Student: The target is a GNAT family acetyltransferase from an unclassified Moritella.

Target sequence: MKLVIGNDPELIGKARKIRHSVFVTEQGIPSQLDSDGLDDGAYHALMTQGDDLVGTARLTLVSPTHATLARVSIMSDFRGQGLSTTLISSLVNKAKELNLNRIEIHAHKNLKHYYESLDFSYIKDAGSVAEHPLIEMHLKLNPE

Starting binder: MSEWQRGRREFERALREGTPEEVARAAEAFLDALPKDVRDELMRHAGGKREKALRRLAALFVPPSQ

Here is the predicted structure of the unmutated complex.
């Protein structure tokens, strides 16, 4: 299992293939909605096993000190192995290398304890979509 | 900026700053602002169920539960 982080075009292309498989093909989300124009300016974690694309996540800078983490996707054959945690932790480490102060996410409310185990803190309820409650959580990167 | 890109931005803003009701309304508005072909595709995958279409639309902004 190999993990790389970067923003070169080949890496972004592979990340987009994973997102297409998970969000578009599997979940039926139109491909135009996945493409939001933020990929070229973001850092992408890419996980592979040999020639197989395994998973990806995206860290998008929203200011010089804050980023959002989103687009966490794992190919169906590789789920249930804690690989989301590996992807998220790698981007947390990248955010520390970039001297960011904070990572922001939105998550399903039932994942509150999962993200707390990764040192994210609950900030507020972020409403519901189709009766699925969402929360906002922040990871403070301990600025000095 | 297109109407649906505005709807996306407003949904993102509601997630950050809005009340639960504002988030729900912004998600509905985002779905309704999609181009017809895009909305029809999303609805087909949702089996014609608006609730499922809204959940799929939100999945882009919320990490999966795995």
């Amino acid at each position: 299992m190999k993990l790389v982080i970067g923003n070169d075009p080949e890496l972004i292309g592979k990340a987009r293939k994973i997102r297409h498989s998970v969000f578009v093909t599997e979940q039926g989300i139109p491909s135009q909605l996945d493409s939001d124009g933020l990929d070229d300016g973001a850092y992408h974690a890419l996980m592979t096993q040999g020639d197989d694309l395994v998973g990806t996540a995206r860290l998008t800078l929203v200011s010089p000190t804050h980023a959002t983490l989103a687009r966490v996707s794992i190919m169906s054959d590789f789920r249930g192995q804690g690989l989301s945690t590996t992807l998220i932790s790698s981007l947390v480490n990248k955010a520390k290398e970039l001297n960011l102060n904070r990572i922001e996410i939105h998550a399903h409310k039932n994942l509150k304890h999962y993200y707390e185990s990764l040192d994210f803190s609950y900030i507020k309820d972020a409403g519901s979509v189709a009766e699925h409650p969402l929360i906002e959580m922040h990871l403070k990167l301990n600025p000095e | 900026m297109s109407e649906w890109q505005r709807g996306r931005r407003e949904f993102e803003r509601a997630l950050r700053e809005g009340t639960p009701e504002e988030v729900a309304r912004a998600a509905e508005a985002f779905l309704d602002a999609l181009p017809k072909d895009v909305r029809d595709e999303l609805m087909r995958h949702a089996g014609g169920k608006r609730e499922k279409a809204l959940r799929r639309l939100a999945a882009l902004f919320v990490p999966p539960s795995q």

Every structure and binding outcome discussed here is a computational prediction, not a measurement.

What's your best estimate: does leucine in place of the binder's Arg55 strengthen, weaken or preserve binding?

Tutor: Strengthens, by this estimate, so this mutant becomes the incumbent, the design the next swap builds on. From helix 4, arginine lies against the target's Ala130 and His132, whereas leucine meets Val129 and His132. A nonpolar side chain probably suits that valine better.

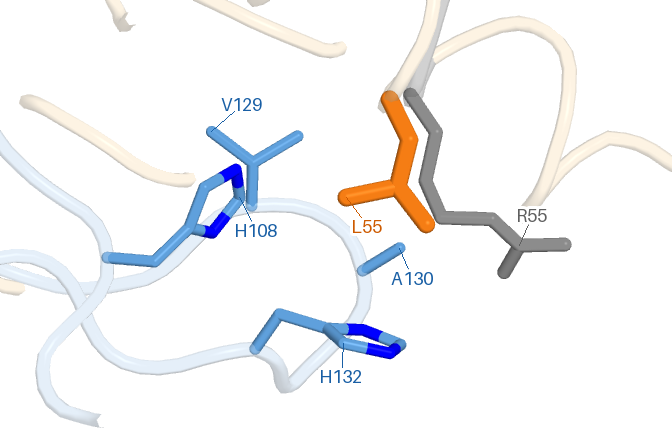
Leucine (orange) in place of Arg55 (gray), with the target's His108, Val129, Ala130 and His132 in blue. Throughout, dashed lines are the polar contacts of just the one model drawn; the text goes by what most predictions agree on, which may be fewer bonds.

Student: What's the verdict on serine in place of Ala33?

Tutor: Neutral. Predicted binding is about the same, and the incumbent stays. Neither residue makes steady contact with the target from this spot in helix 2.

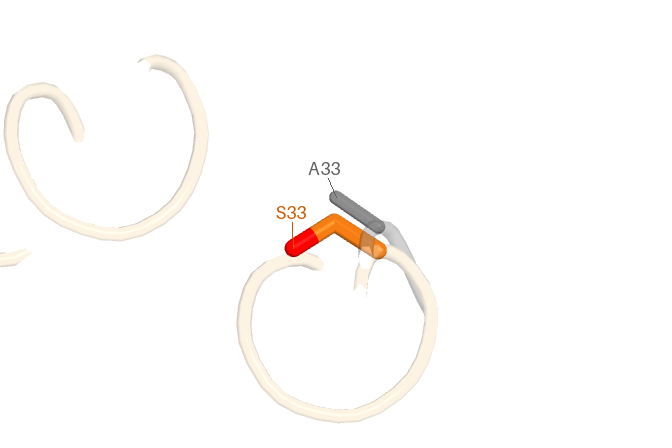
Serine in place of Ala33, with no target residue near enough to draw.

Student: Do asparagine in place of Val23 and phenylalanine in place of Leu34 together strengthen the binder's hold?

Tutor: No, predicted binding gets weaker. Val23, in helix 2, rests on the target's Gly127, and Leu34, in a loop, on its Leu33. The mutant can't be placed reliably on the target, so its contacts offer no explanation, and neither swap can be singled out.

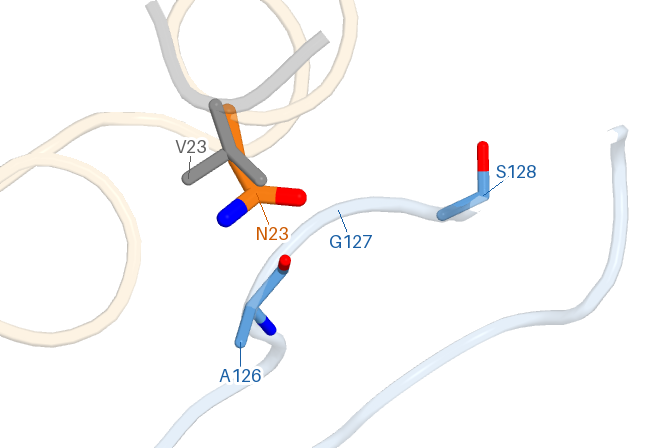
Asparagine in place of Val23, with the target's Ala126, Gly127 and Ser128.

Student: How do you estimate valine in place of Leu55 affects binding?

Tutor: It weakens it, by this estimate, so leucine stays. Valine keeps the target's His132 but misses Val129, as arginine does. That suggests leucine's advantage lies in reaching Val129, and being nonpolar isn't enough.

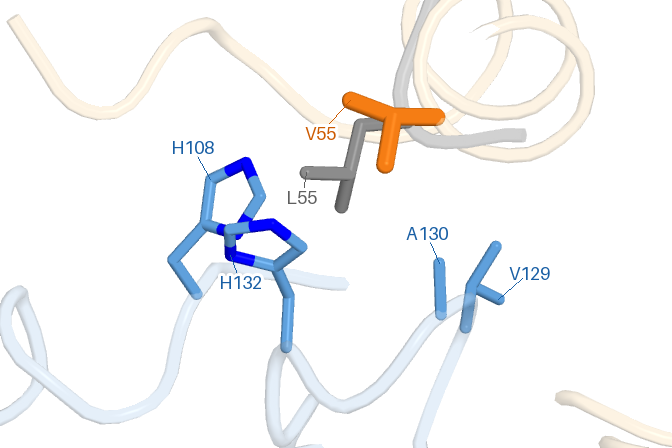
Valine in place of Leu55, with the target's Val129, Ala130 and His132.

Student: What's the verdict on glutamine in place of His45?

Tutor: Unfavourable, with weaker predicted binding. This helix 3 histidine touches the target's Gln27 and Gly28, while glutamine touches only Gly28. Losing Gln27 may be the cost.

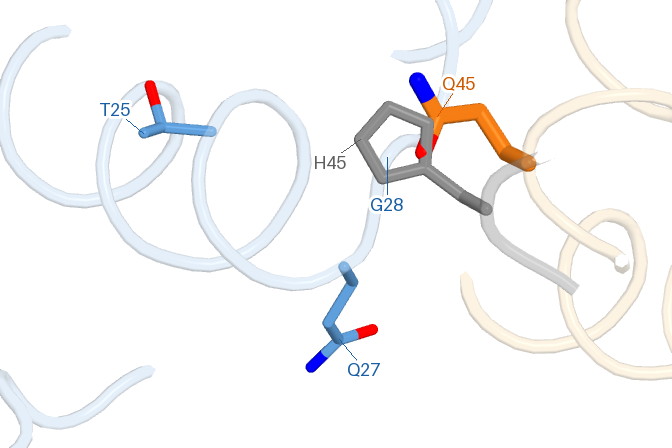
Glutamine in place of His45, with the target's Thr25, Gln27 and Gly28.

Student: Does asparagine in place of Pro63 strengthen the binder's hold?

Tutor: Yes, it strengthens modelled binding and joins the incumbent. In the binder's tail loop, proline only grazes the target's Val72, His106, His108 and Tyr115. Asparagine settles against Tyr115 and hydrogen-bonds to the target's backbone at Leu69 and His106, including a backbone-to-backbone bond with His106. It has hydrogen-bond donors in both side chain and backbone, which proline lacks, and that plausibly explains the gain.

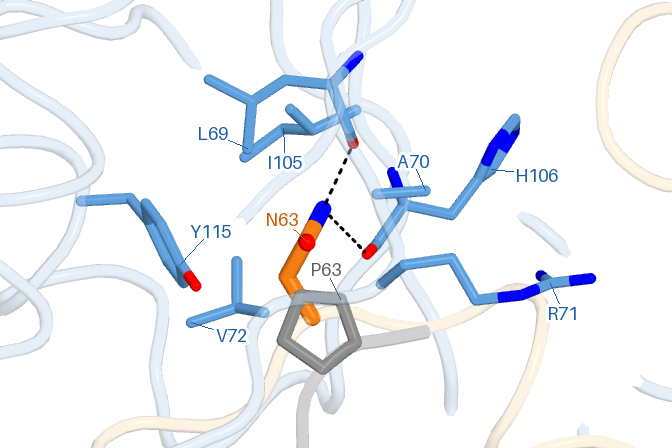
Asparagine in place of Pro63, with target residues including Leu69, His106 and Tyr115.

Student: What's your estimate for glutamate in place of Pro64?

Tutor: Much stronger binding, by this estimate, and the swap is carried forward. This tail proline touches the target's Val72, and its backbone hydrogen-bonds to Tyr115. Glutamate lies against the target's His108 instead, while the binder's Val62 gains contact with His106 and its Asn63 with Ala107. Some other contacts go, but removing the rigid proline may let the tail fit better along that target strand.

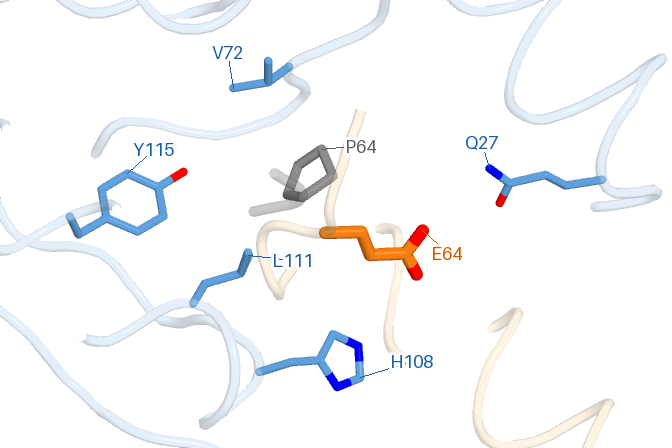
Glutamate in place of Pro64, with target residues including Val72, His108 and Tyr115.

Student: And the verdict on arginine in place of Glu41?

Tutor: Neutral, with computed binding roughly unchanged, so glutamate stays. From helix 3 it touches the target's Pro30, whereas arginine finds no lasting partner. That contact seems to count for little.

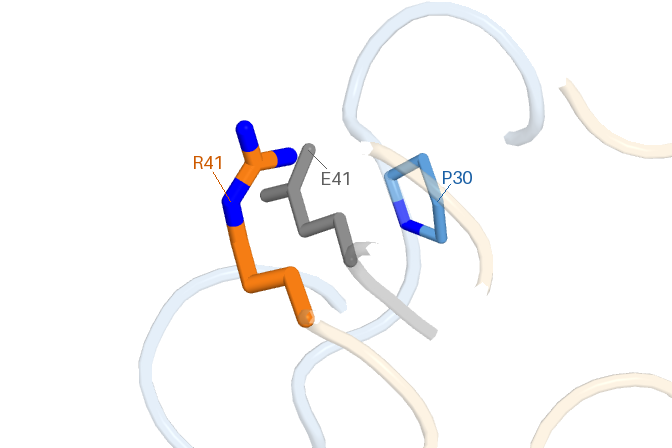
Arginine in place of Glu41, with the target's Pro30.

Student: Do methionine in place of Val38 and lysine in place of Glu51 tighten the hold?

Tutor: Yes, predicted binding strengthens, and both enter the incumbent. Methionine, in helix 3, meets the target's Pro30, Gln32 and Leu33, just as valine does. Lysine, in helix 4, keeps contact with the target's Ala130 and adds a salt bridge to its Glu131. Pairing opposite charges is an appealing explanation, but other contacts shift too, with the binder's Phe30 now reaching Leu33. Neither swap is tested alone, so neither gets the credit.

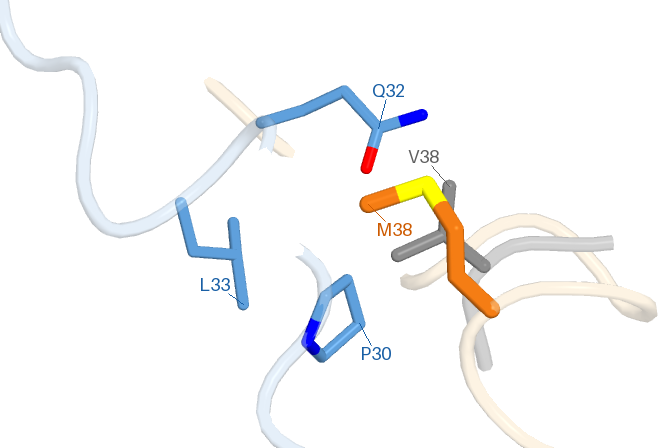
Methionine in place of Val38, with the target's Pro30, Gln32 and Leu33.

Student: Would you estimate that tyrosine in place of Leu60 strengthens, weakens or preserves binding?

Tutor: Weakens it greatly, by this estimate. This helix 4 leucine nestles among the target's Phe23, Ile29, Leu33, Asp34 and Arg71. Tyrosine keeps those neighbours and even adds hydrogen bonds to Leu33, Asp34 and Arg71. However, the binder's Leu34, Leu42 and Leu55 lose the target's Leu33, Ile29 and Val129, respectively. The larger ring may prise the surrounding nonpolar surfaces apart.

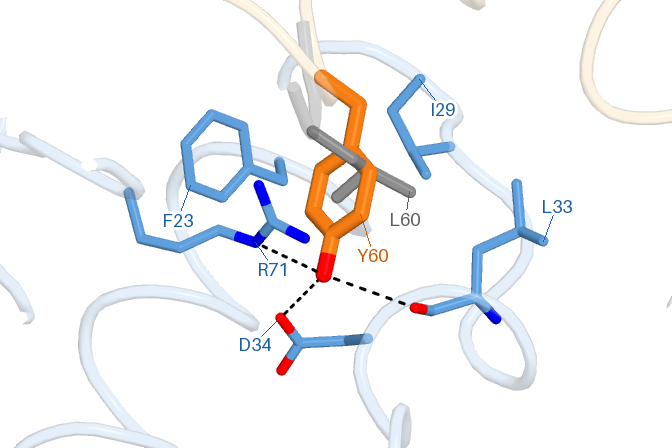
Tyrosine in place of Leu60, with the target's Phe23, Ile29, Leu33, Asp34 and Arg71.

Student: What's the verdict on leucine in place of Val62?

Tutor: Unfavourable: binding is expected to weaken. In the tail, valine fits against the target's His106, Ala107, His108 and Leu134. Leucine loses Ala107, and the binder's Asn63, despite gaining other contacts, loses its hydrogen bonds to the target's Tyr115 and the His108 backbone. The longer side chain probably nudges the tail out of line.

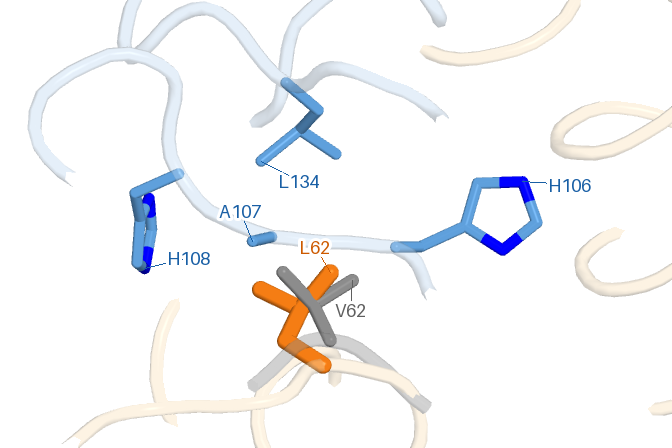
Leucine in place of Val62, with the target's His106, Ala107, His108 and Leu134.

Student: Does asparagine in place of Glu64 strengthen the hold?

Tutor: No, predicted binding stays roughly where it is. Both residues lean on the target's His108, so the negative charge appears unnecessary.

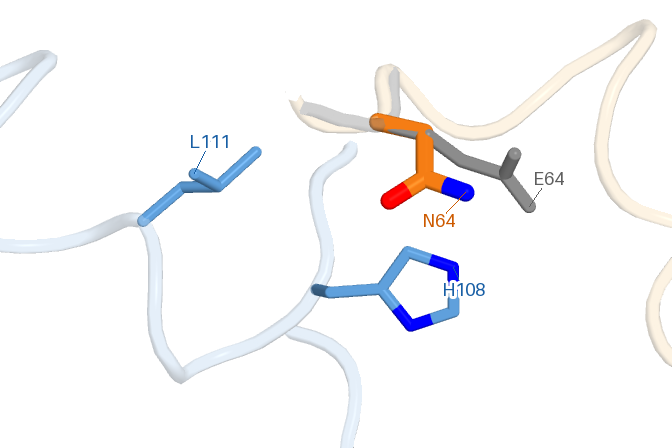
Asparagine in place of Glu64, with the target's His108 and Leu111.

Student: What's your best estimate for aspartate in place of Glu64?

Tutor: It preserves binding, by this estimate, and the incumbent keeps glutamate. The shorter acid also reaches the target's His108. This fits the idea that the earlier gain comes from shedding proline or touching His108, rather than from a particular length or charge.

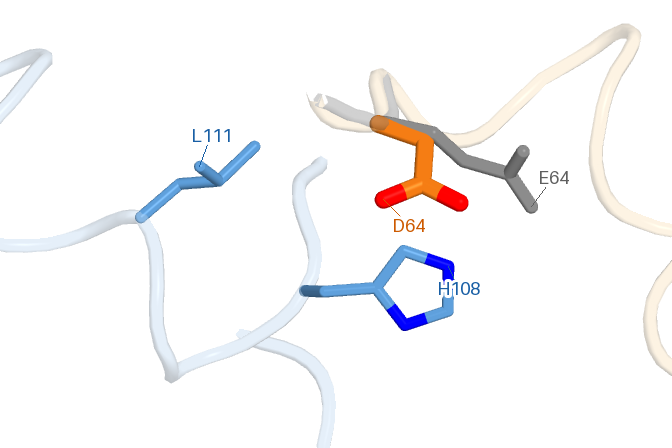
Aspartate in place of Glu64, with the target's His108 and Leu111.

Student: What's the verdict on tyrosine in place of Arg56 together with valine in place of Leu60?

Tutor: Very unfavourable, with far weaker modelled binding. Both sit in helix 4. Tyrosine still touches the target's Gln27 but lacks arginine's hydrogen bond to that residue's backbone. Valine keeps the target's Ile29 and Arg71 but loses Phe23, Leu33 and Asp34. It may underfill leucine's space, though the damage could come from either swap or both.

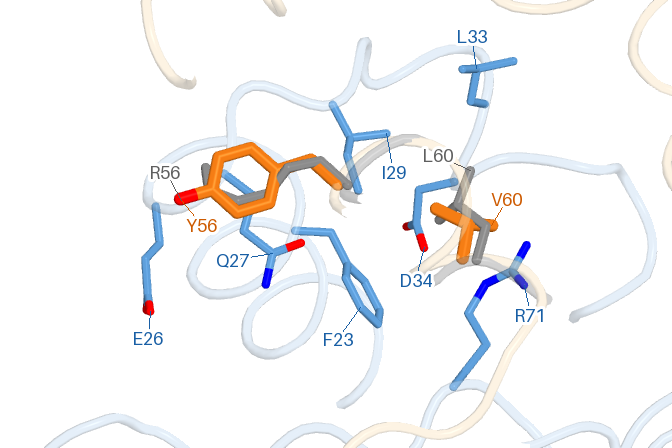
Tyrosine in place of Arg56 and valine in place of Leu60, with target residues including Phe23, Gln27, Ile29, Leu33 and Arg71.

Student: Does lysine in place of His45 strengthen the binder's grip?

Tutor: No, computed binding is about level, so histidine stays. Lysine keeps the target's Gln27 and Gly28 and adds a hydrogen bond to its Thr25 backbone, while the binder's Met38 loses the target's Leu33. Since glutamine here misses Gln27 and fares worse, that contact may matter more than having a ring.

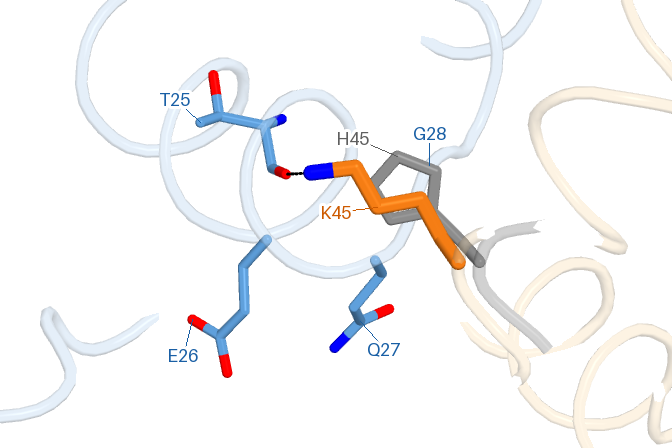
Lysine in place of His45, with the target's Thr25, Glu26, Gln27 and Gly28.

Student: How do you estimate proline in place of Val62 affects binding?

Tutor: It weakens it sharply, by this estimate. Proline keeps the target's Ala107, His108 and Leu134 but loses His106. As with leucine here, the binder's Asn63 loses its backbone bond to His108. Farther off, the binder's Leu42 and Leu55 part from the target's Ile29 and Val129. Proline's constrained backbone probably distorts the tail's fit.

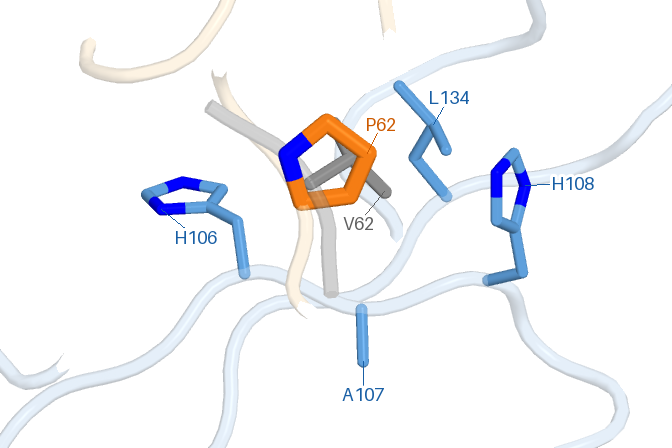
Proline in place of Val62, with the target's His106, Ala107, His108 and Leu134.

Student: Which design comes out best overall?

Tutor: The incumbent carrying Met38, Lys51, Leu55, Asn63 and Glu64. It is predicted to bind far better than the starting design, and its interface is modelled with confidence.

Its sequence: MSEWQRGRREFERALREGTPEEVARAAEAFLDALPKDMRDELMRHAGGKRKKALLRLAALFVNESQ

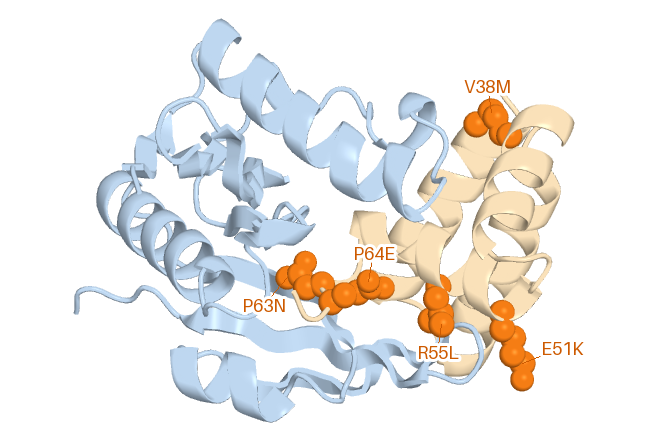
The whole final complex, with the target pale blue, the binder pale orange and the side chains that differ from the start as orange spheres.

Student: So what does this target want from a binder?

Tutor: The predictions favour well-sized nonpolar side chains on helix 4: Leu60 among the target's Phe23, Ile29 and Leu33, and Leu55 reaching its Val129. They also favour a tail running along the target strand from His106 to His108, with compact Val62, hydrogen-bonding Asn63, and glutamate, aspartate or asparagine at position 64.

At binder position 45, they prefer histidine or lysine, touching the target's Gln27. Met38 beside the target's Leu33 and Lys51 facing its Glu131 are supported only as a pair.

They argue against proline at binder positions 62 to 64, leucine at 62, tyrosine at 60, valine or arginine at 55, and glutamine at 45, as well as Tyr56 paired with Val60 and Asn23 paired with Phe34. Extra hydrogen bonds seem worthwhile only when the surrounding fit survives.